Researcher: The target is the reactive intermediate deaminase TdcF: MSDSQVIRTDAAPAPAHTFSQGIRKGGMLQVSGQGPMDPETNKYIGEGDVRAQTRRTLENVKAILAAGGAGVEDVLMFRVYLTKREDFAAMNEVYGEFIAENVKSDQLPCRTTVFVDLPHEVMLVEIDALAVVG

The starting antibody Fv, with its heavy (H:) and light (L:) chains each numbered sequentially, is: VH: EVQLVQSGAEVKKPGASVKVSCKASGYNFLHFSMHWVRQAPGQGLEWIGYIFPAKGTITYRRKFQGRVTMTADTSTSTVYMELSSLRSEDTAVYYCARFVKSGAPGERTYWGQGTLVTVSS VL: DVQVTQSPSSLSASVGDRVTITCRSSQSIEYPFYASLLSWYLHKPGKAPQLLIYEASIRASGVPDRFSGSGSGTDFTLTISSLQPEDFATYYCQQGTSIPYTFGQGTKVEIK

In silico complex, binder last:
Amino acid sequence: MSDSQVIRTDAAPAPAHTFSQGIRKGGMLQVSGQGPMDPETNKYIGEGDVRAQTRRTLENVKAILAAGGAGVEDVLMFRVYLTKREDFAAMNEVYGEFIAENVKSDQLPCRTTVFVDLPHEVMLVEIDALAVVG
Amino acid sequence: EVQLVQSGAEVKKPGASVKVSCKASGYNFLHFSMHWVRQAPGQGLEWIGYIFPAKGTITYRRKFQGRVTMTADTSTSTVYMELSSLRSEDTAVYYCARFVKSGAPGERTYWGQGTLVTVSS
Amino acid sequence: DVQVTQSPSSLSASVGDRVTITCRSSQSIEYPFYASLLSWYLHKPGKAPQLLIYEASIRASGVPDRFSGSGSGTDFTLTISSLQPEDFATYYCQQGTSIPYTFGQGTKVEIK
Repeated sequence: MSDSQVIRTDAAPAPAHTFSQGIRKGGMLQVSGQGPMDPETNKYIGEGDVRAQTRRTLENVKAILAAGGAGVEDVLMFRVYLTKREDFAAMNEVYGEFIAENVKSDQLPCRTTVFVDLPHEVMLVEIDALAVVG
Repeated sequence: EVQLVQSGAEVKKPGASVKVSCKASGYNFLHFSMHWVRQAPGQGLEWIGYIFPAKGTITYRRKFQGRVTMTADTSTSTVYMELSSLRSEDTAVYYCARFVKSGAPGERTYWGQGTLVTVSS
Repeated sequence: DVQVTQSPSSLSASVGDRVTITCRSSQSIEYPFYASLLSWYLHKPGKAPQLLIYEASIRASGVPDRFSGSGSGTDFTLTISSLQPEDFATYYCQQGTSIPYTFGQGTKVEIK
């Protein structure tokens, strides 16, 4: 992978173990699944509050995009992972606000939303992104 | 290669201020926090705070709140730490550092060479 | 704040000895998919600290294999398997999991 670029920024939570925050290769930038962790305190925030968690998670994704030379406008696909069906509407409102703030055209990214277990009991949401630059 | 090069030693009187610089090279300055740590004579290492240049985000250890100011100049990749109202107990070697935060390949801590600040009458 | 406490504060040892230094955090610094952000530094007078171990157990590049780190949660250990003359120094553990970052009080290793 001599033409791959590992993306690393302190504006998002440090990557754990054996994965990167993001990888840029051939104009594609994949952002690893982010949780609602505050990169300054290394703690999950917003226990029981999917709105706060969604905002924090999207800001972490945005920070990694920026470090890789991309904006939210460059995102092809967001994948949203939720732990509770009842959290969908609240997550979707915050997601819509985030998109309105960061995407000025009418070309909205693709999205998939699923319900799953997540690695830490405090996590209500996880989000990854694939962007194409250039 | 990553390098952190600090300004030279300073001698100050009590009540004065000191401003120490740390010039970074060999990495993307905007993507990493810069931390400040000091060691007074005969003491251990003491964390002072950090600045994240891209956002201007700043956090100080509570004991320094109100006396320390950190700034960044992105055009020169330089961080500054200013400590005001100096006392004799502020005599220390001051280090800038970029701390390792993960097990990813190439991650490591980088320290500046240190700046001795002496506060004496 | 997460405090880290080292033991012992100092020790005397001979070249060739096995040296063990412990570091205990006031709360767990281990997360489900994050390694413990616990580092060990060697510090000699007049020089910047030198990173030895990070993520509790990963040896930094260029550090001799006589240095090893272990532990998780709240209890961490730095081991020097066979002390060399250049190893007498002060050793610090440091947690980087949460702000403020905190250092242990140091362990001075003196050669007899």

Modeller: Every structure and binding outcome here comes from prediction, with nothing measured.

Researcher: Is the H:K55L variant worse at binding the target than the starting design?

Modeller: Yes, it is predicted to be worse. The lysine, in CDR-H2, only grazes target A11, yet with leucine the antibody has no reliable placement. So faint a contact doesn't explain the loss. The starting design remains our template, the best so far.

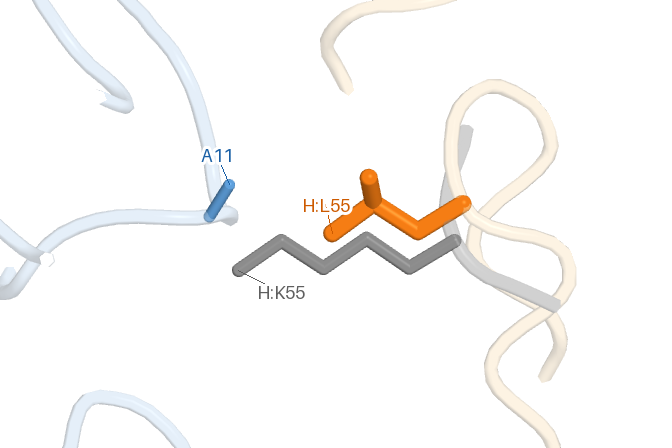
H:K55L beside target A11, with the old side chain gray, the new one orange and the target blue. These views use one predicted model apiece and draw its polar contacts as dashes; the text follows the consensus of the predictions, so the two can differ.

Researcher: Does L:T97F strengthen the binder's hold on the target?

Modeller: No, predicted binding stays roughly where it was, so the edit is left out. This CDR-L3 position hydrogen-bonds to target N42 through its backbone, which either residue can do. The ring adds packing against target K43 without evident benefit.

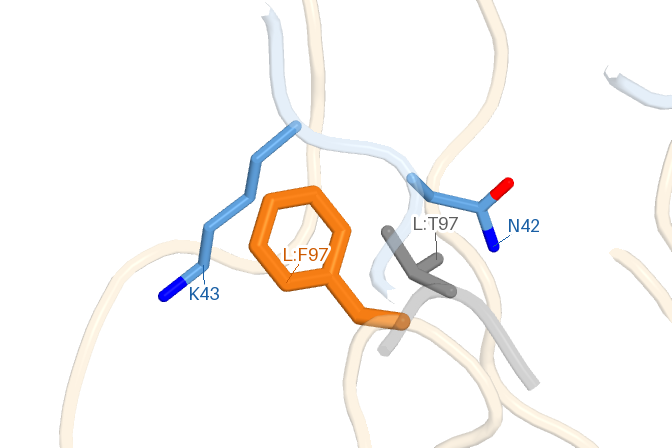
L:T97F with target N42 and K43.

Researcher: Suppose H:S102K/L:Y34F were introduced. What would happen to binding?

Modeller: It is expected to weaken, and the template stands. H:S102 in CDR-H3 rests against target P15. L:Y34 in CDR-L1 lies against target A14, P15, A16 and M37, and hydrogen-bonds to the A14 backbone. The variant can't be placed with confidence. Losing the tyrosine hydroxyl or crowding P15 with a long lysine could each be responsible.

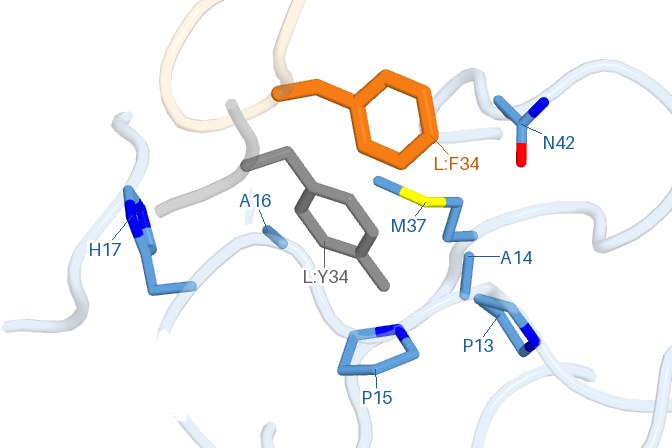
L:Y34F with target P13 through H17, M37 and N42.

Researcher: If H:F52V/H:T57S/L:L37K went in, would the complex be more or less stable?

Modeller: Less stable, by prediction, so none is kept. H:F52 in CDR-H2 sits against target D10 and A11, while H:T57 and L:L37 just brush target E40 and N42, respectively. No dependable structure emerges for the variant. Valine may be too short to replace the ring, but the edits can't be separated.

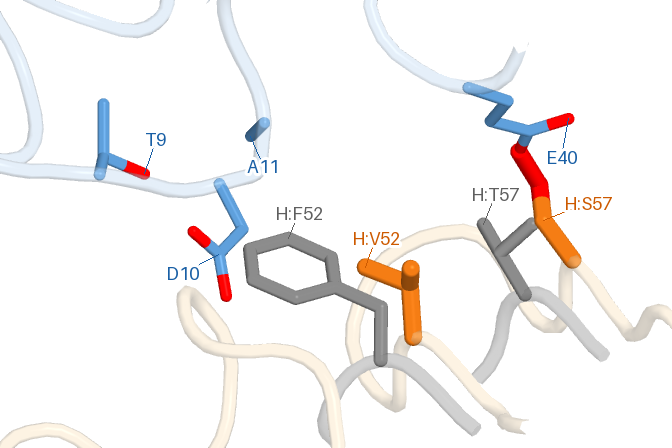
H:F52V/H:T57S with target T9, D10, A11 and E40.

Researcher: Is the H:S33R/L:I99R variant a worse binder than the template?

Modeller: No, it is predicted to be better and becomes the template. In CDR-H1, H:R33 keeps serine's backbone hydrogen bond to target D10, adds salt bridges to D10 and E40, and bonds to the P39 backbone. In CDR-L3, L:I99 only skims target E40 and T41, whereas arginine forms a salt bridge with E40. H:H31 loses its backbone bond to target T9. Positive charge seems to suit this acidic patch, though neither arginine can take sole credit.

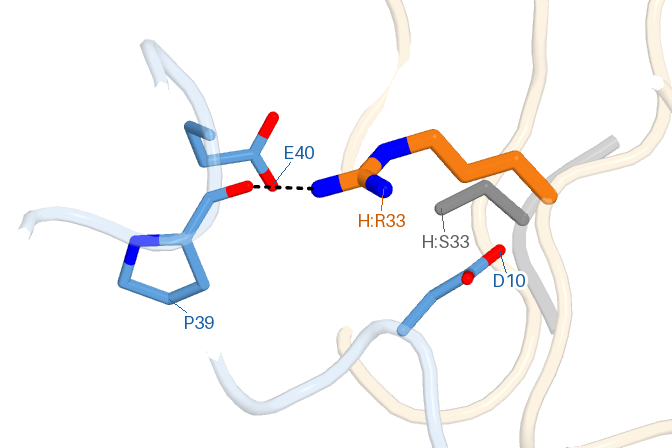
H:S33R with target D10, P39 and E40.

Researcher: Does H:F52L/H:T57R/L:Y31N tighten the hold?

Modeller: No, modelled binding is about the same, and the template is unchanged. Leucine covers target D10 and A11 as phenylalanine does. H:T57, which now hydrogen-bonds to target E40, gives way to an arginine that leans on E40 but nears the target's positive R56. L:Y31N loses most of its contact with target N42. Gains elsewhere, including the restored H:H31 backbone bond to target T9, may offset these costs.

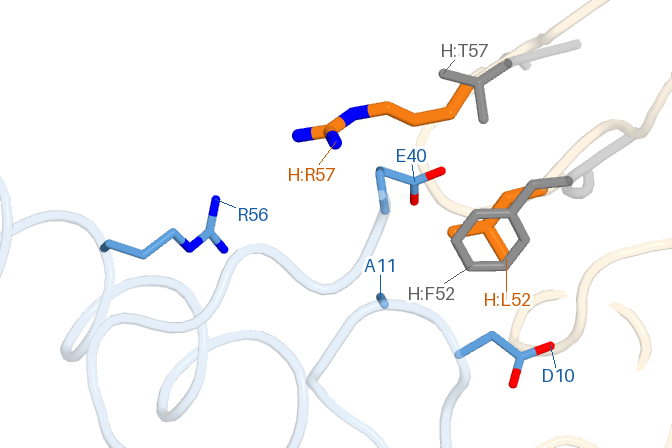
H:F52L/H:T57R with target D10, A11, E40 and R56.

Researcher: What would happen to binding with H:K55F?

Modeller: It is predicted to weaken, so lysine stays. The edit removes a positive charge near target R56 and puts a ring against target A11, both seemingly helpful. But L:Y34 loses its packing with target A14 and M37, while L:Y31 picks up M37. Both leucine and phenylalanine fare worse here, suggesting that a hydrophobic side chain is unsuitable, though the local contacts don't show why.

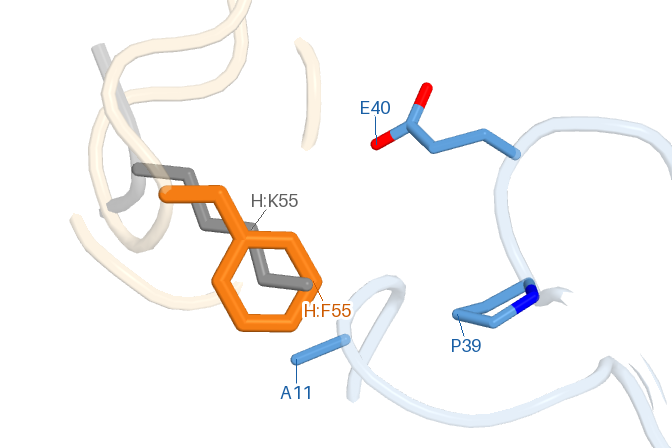
H:K55F with target A11, P39 and E40.

Researcher: Would H:E107D make the complex more or less stable?

Modeller: Less stable in the prediction, so glutamate is retained. Either acid at this CDR-H3 position forms a salt bridge with target R8. With aspartate, however, L:Y34 loses its hydrogen bond and packing with target A14, and L:P32 leaves target H120. Aspartate is one carbon shorter, so keeping the bridge may pull other loops out of place.

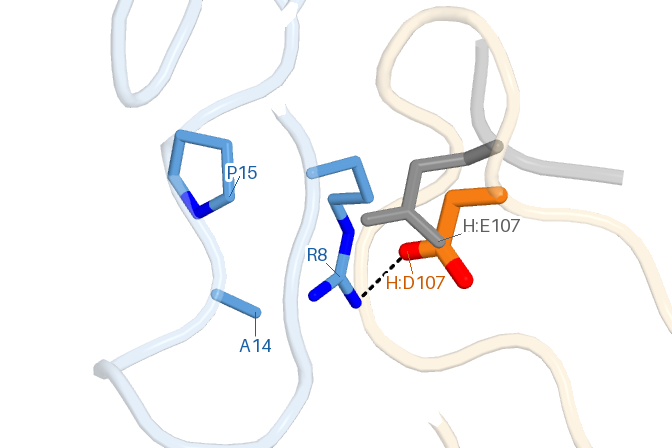
H:E107D with target R8, A14 and P15.

Researcher: Is the H:F52H variant worse at binding than the template?

Modeller: Yes, it is predicted to be far worse and is dropped. Phenylalanine lies against target D10 and A11, but histidine yields no convincing bound arrangement. Since leucine is tolerated here alongside other edits, hydrophobic bulk probably matters more than a ring, and histidine may be too polar.

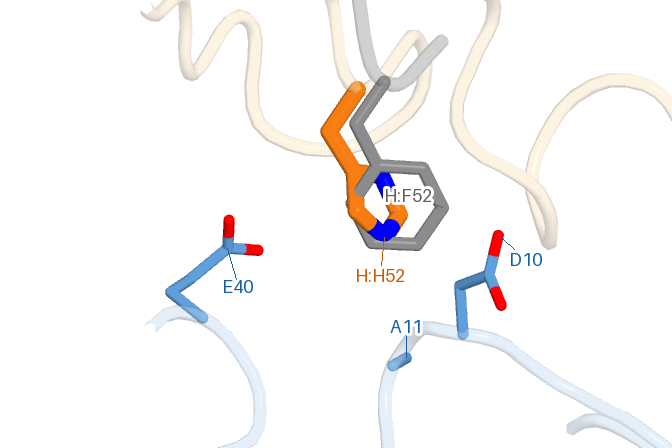
H:F52H with target D10, A11 and E40.

Researcher: Does H:H31L/H:F32M/L:L37A strengthen binding?

Modeller: No, computed binding gets weaker, and the template stays. In CDR-H1, H:L31 still fits against target T9 and A67 and makes backbone bonds to T9 and D10, but can't supply histidine's side-chain hydrogen bond to T9. H:M32 keeps phenylalanine's contacts with target R8 and D10 and adds T9. L:L37A removes a light touch on target N42. Elsewhere, H:S102 loses a bond to the target's P15 backbone, and L:Y34 its packing with A14. The missing polar contacts may matter, but no edit is isolated.

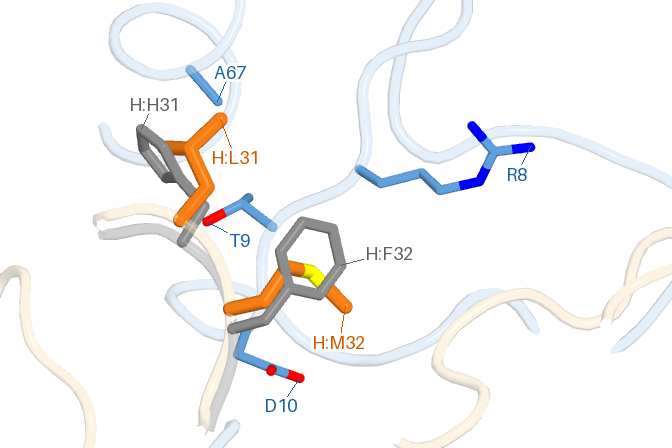
H:H31L/H:F32M with target R8, T9, D10 and A67.

Researcher: Suppose H:H31F/H:R33T were introduced. How would binding respond?

Modeller: It is expected to weaken greatly, so neither is adopted. The variant has no trustworthy pose to inspect. Phenylalanine can't reproduce histidine's hydrogen bond to target T9, and threonine lacks arginine's charge and reach toward target D10 and E40. Either loss could contribute.

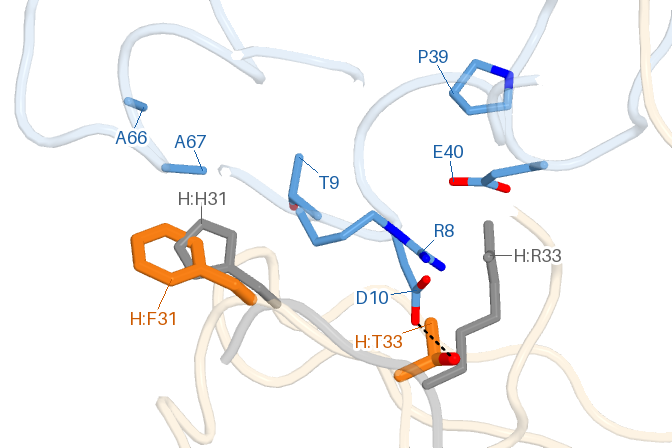
H:H31F/H:R33T with target residues including T9, D10, E40 and A67.

Researcher: If H:H31E went in, would the complex be more or less stable?

Modeller: More stable, as modelled, and the edit joins the template. Glutamate preserves histidine's contacts with target T9, D10 and A67, including the side-chain hydrogen bond to T9, and adds a backbone bond to T9. Meanwhile L:Y31 takes over target A14 from L:Y34 and reaches M37, and H:R33 loses its salt bridge to target D10. A side chain able to bond with T9 may be what this position needs, which fits the variants containing leucine or phenylalanine.

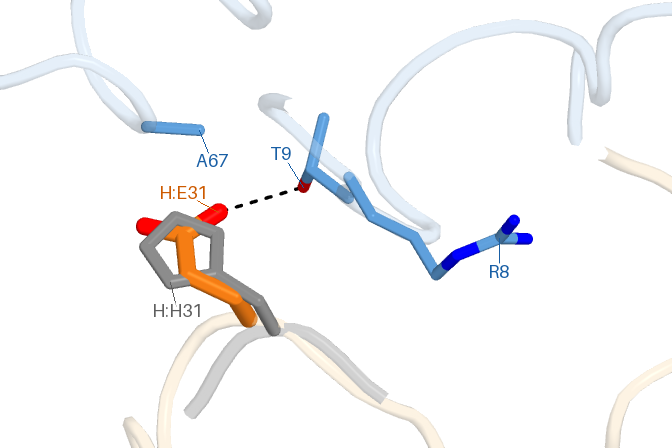
H:H31E with target R8, T9 and A67.

Researcher: Does the H:K101R/H:S102G/L:L37F variant bind worse than that template?

Modeller: No, it is predicted to bind better, and all three edits carry forward. H:K101 makes no lasting target contact, whereas arginine hydrogen-bonds to target N42. H:S102G trades a bond to the target's P15 backbone for one from its own backbone to target R8, while H:G103 takes up P15. L:L37F goes from grazing target N42 to resting on A14. H:E107 loses packing with target R8, and L:R99 a bond to the E40 backbone. Glycine's flexibility may help CDR-H3 settle, but the gain belongs to the set.

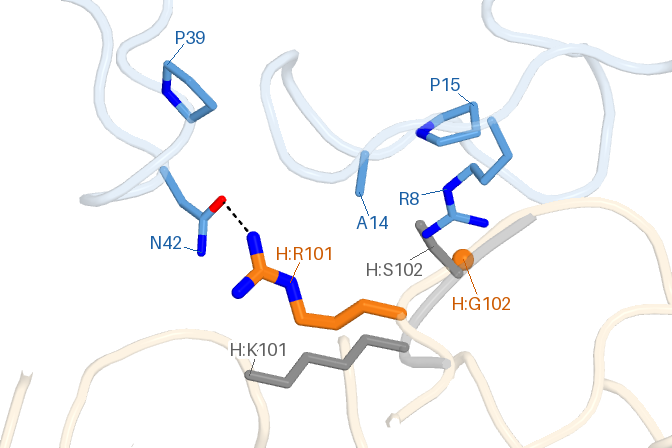
H:K101R/H:S102G with target R8, A14, P15, P39 and N42.

Researcher: Does H:K55L/H:F99L/L:S98G give a stronger hold?

Modeller: No, predicted binding is far weaker, so the template is kept. The antibody shifts, and H:L55 meets target K62 and A66, whereas lysine sits near R56. The other positions, previously without steady contact, gain only glancing ones: H:L99 with target D10, and L:G98 with E40 and T41. H:E31 loses its side-chain bond and packing with target T9 and its backbone bond to D10. New packing apparently can't make up for loosening that anchor.

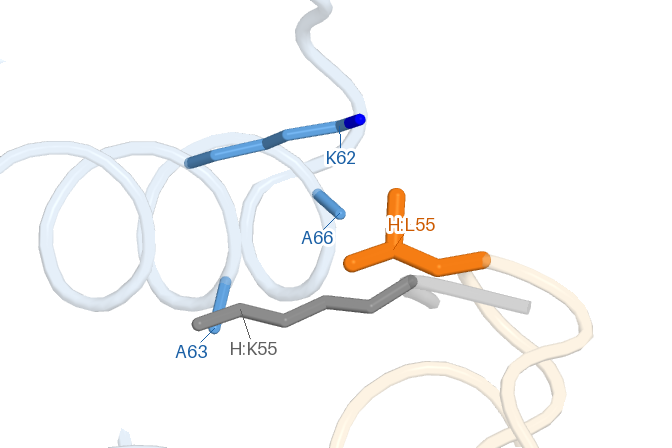
H:K55L with target K62, A63 and A66, the old binder laid onto the new pose.

Researcher: What would H:K55L/L:F33D/L:A35I do to binding?

Modeller: It is expected to weaken sharply, and the variant is set aside. In the template's CDR-L1, L:F33 scarcely reaches target Y44 and L:A35 has no stable contact, while H:K55 is near target R56. The variant finds no reliable placement, which these sparse contacts don't explain. H:K55L is unfavorable alone in the starting design, but its share here is unknown.

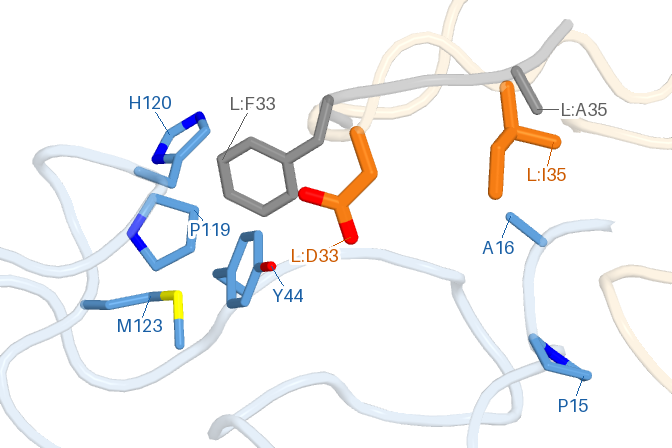
L:F33D/L:A35I laid onto the earlier design's pose, with target P15, A16, Y44, P119, H120 and M123.

Researcher: Which design is best overall?

Modeller: The one carrying H:H31E/H:S33R/H:K101R/H:S102G/L:L37F/L:I99R. It is predicted to bind far better than the start, with moderate confidence in its interface. Its sequence is: VH: EVQLVQSGAEVKKPGASVKVSCKASGYNFLEFRMHWVRQAPGQGLEWIGYIFPAKGTITYRRKFQGRVTMTADTSTSTVYMELSSLRSEDTAVYYCARFVRGGAPGERTYWGQGTLVTVSS VL: DVQVTQSPSSLSASVGDRVTITCRSSQSIEYPFYASFLSWYLHKPGKAPQLLIYEASIRASGVPDRFSGSGSGTDFTLTISSLQPEDFATYYCQQGTSRPYTFGQGTKVEIK

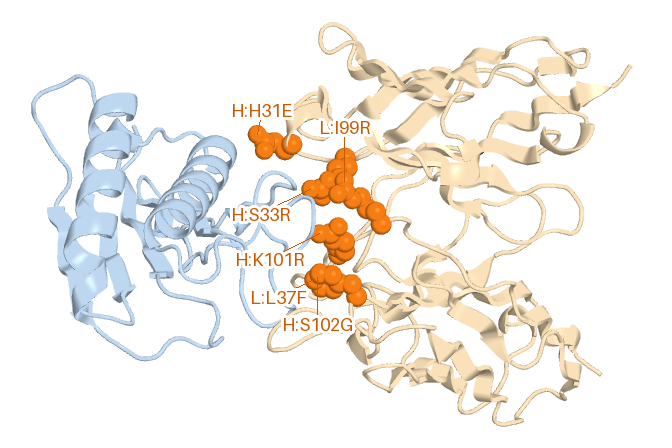
The whole final complex, with the target pale blue, the binder pale orange and side chains that differ from the start as orange spheres.

Researcher: What does this target want from a binder?

Modeller: The predictions favor anchoring the target's R8 to A11 stretch, with a hydrogen-bonding glutamate at H:31, packing from H:F32, a sizeable hydrophobic residue at H:52 and glutamate at H:107 for R8. They favor arginines at H:33 and L:99, taken as a pair, facing the acidic D10 and E40.

They also favor arginine at H:101, glycine at H:102 and phenylalanine at L:37 as a group, engaging target N42, R8 and A14. In the final model, L:Y31 adds contacts with target A14, M37 and N42, and L:E55 with A16 and H17, while L:T97 contributes through its backbone.

They disfavor leucine or phenylalanine at H:55, histidine at H:52 and the shorter acid at H:107. Hydrophobic residues at H:31 and removal of H:R33 also look best avoided, though that evidence comes from combined edits.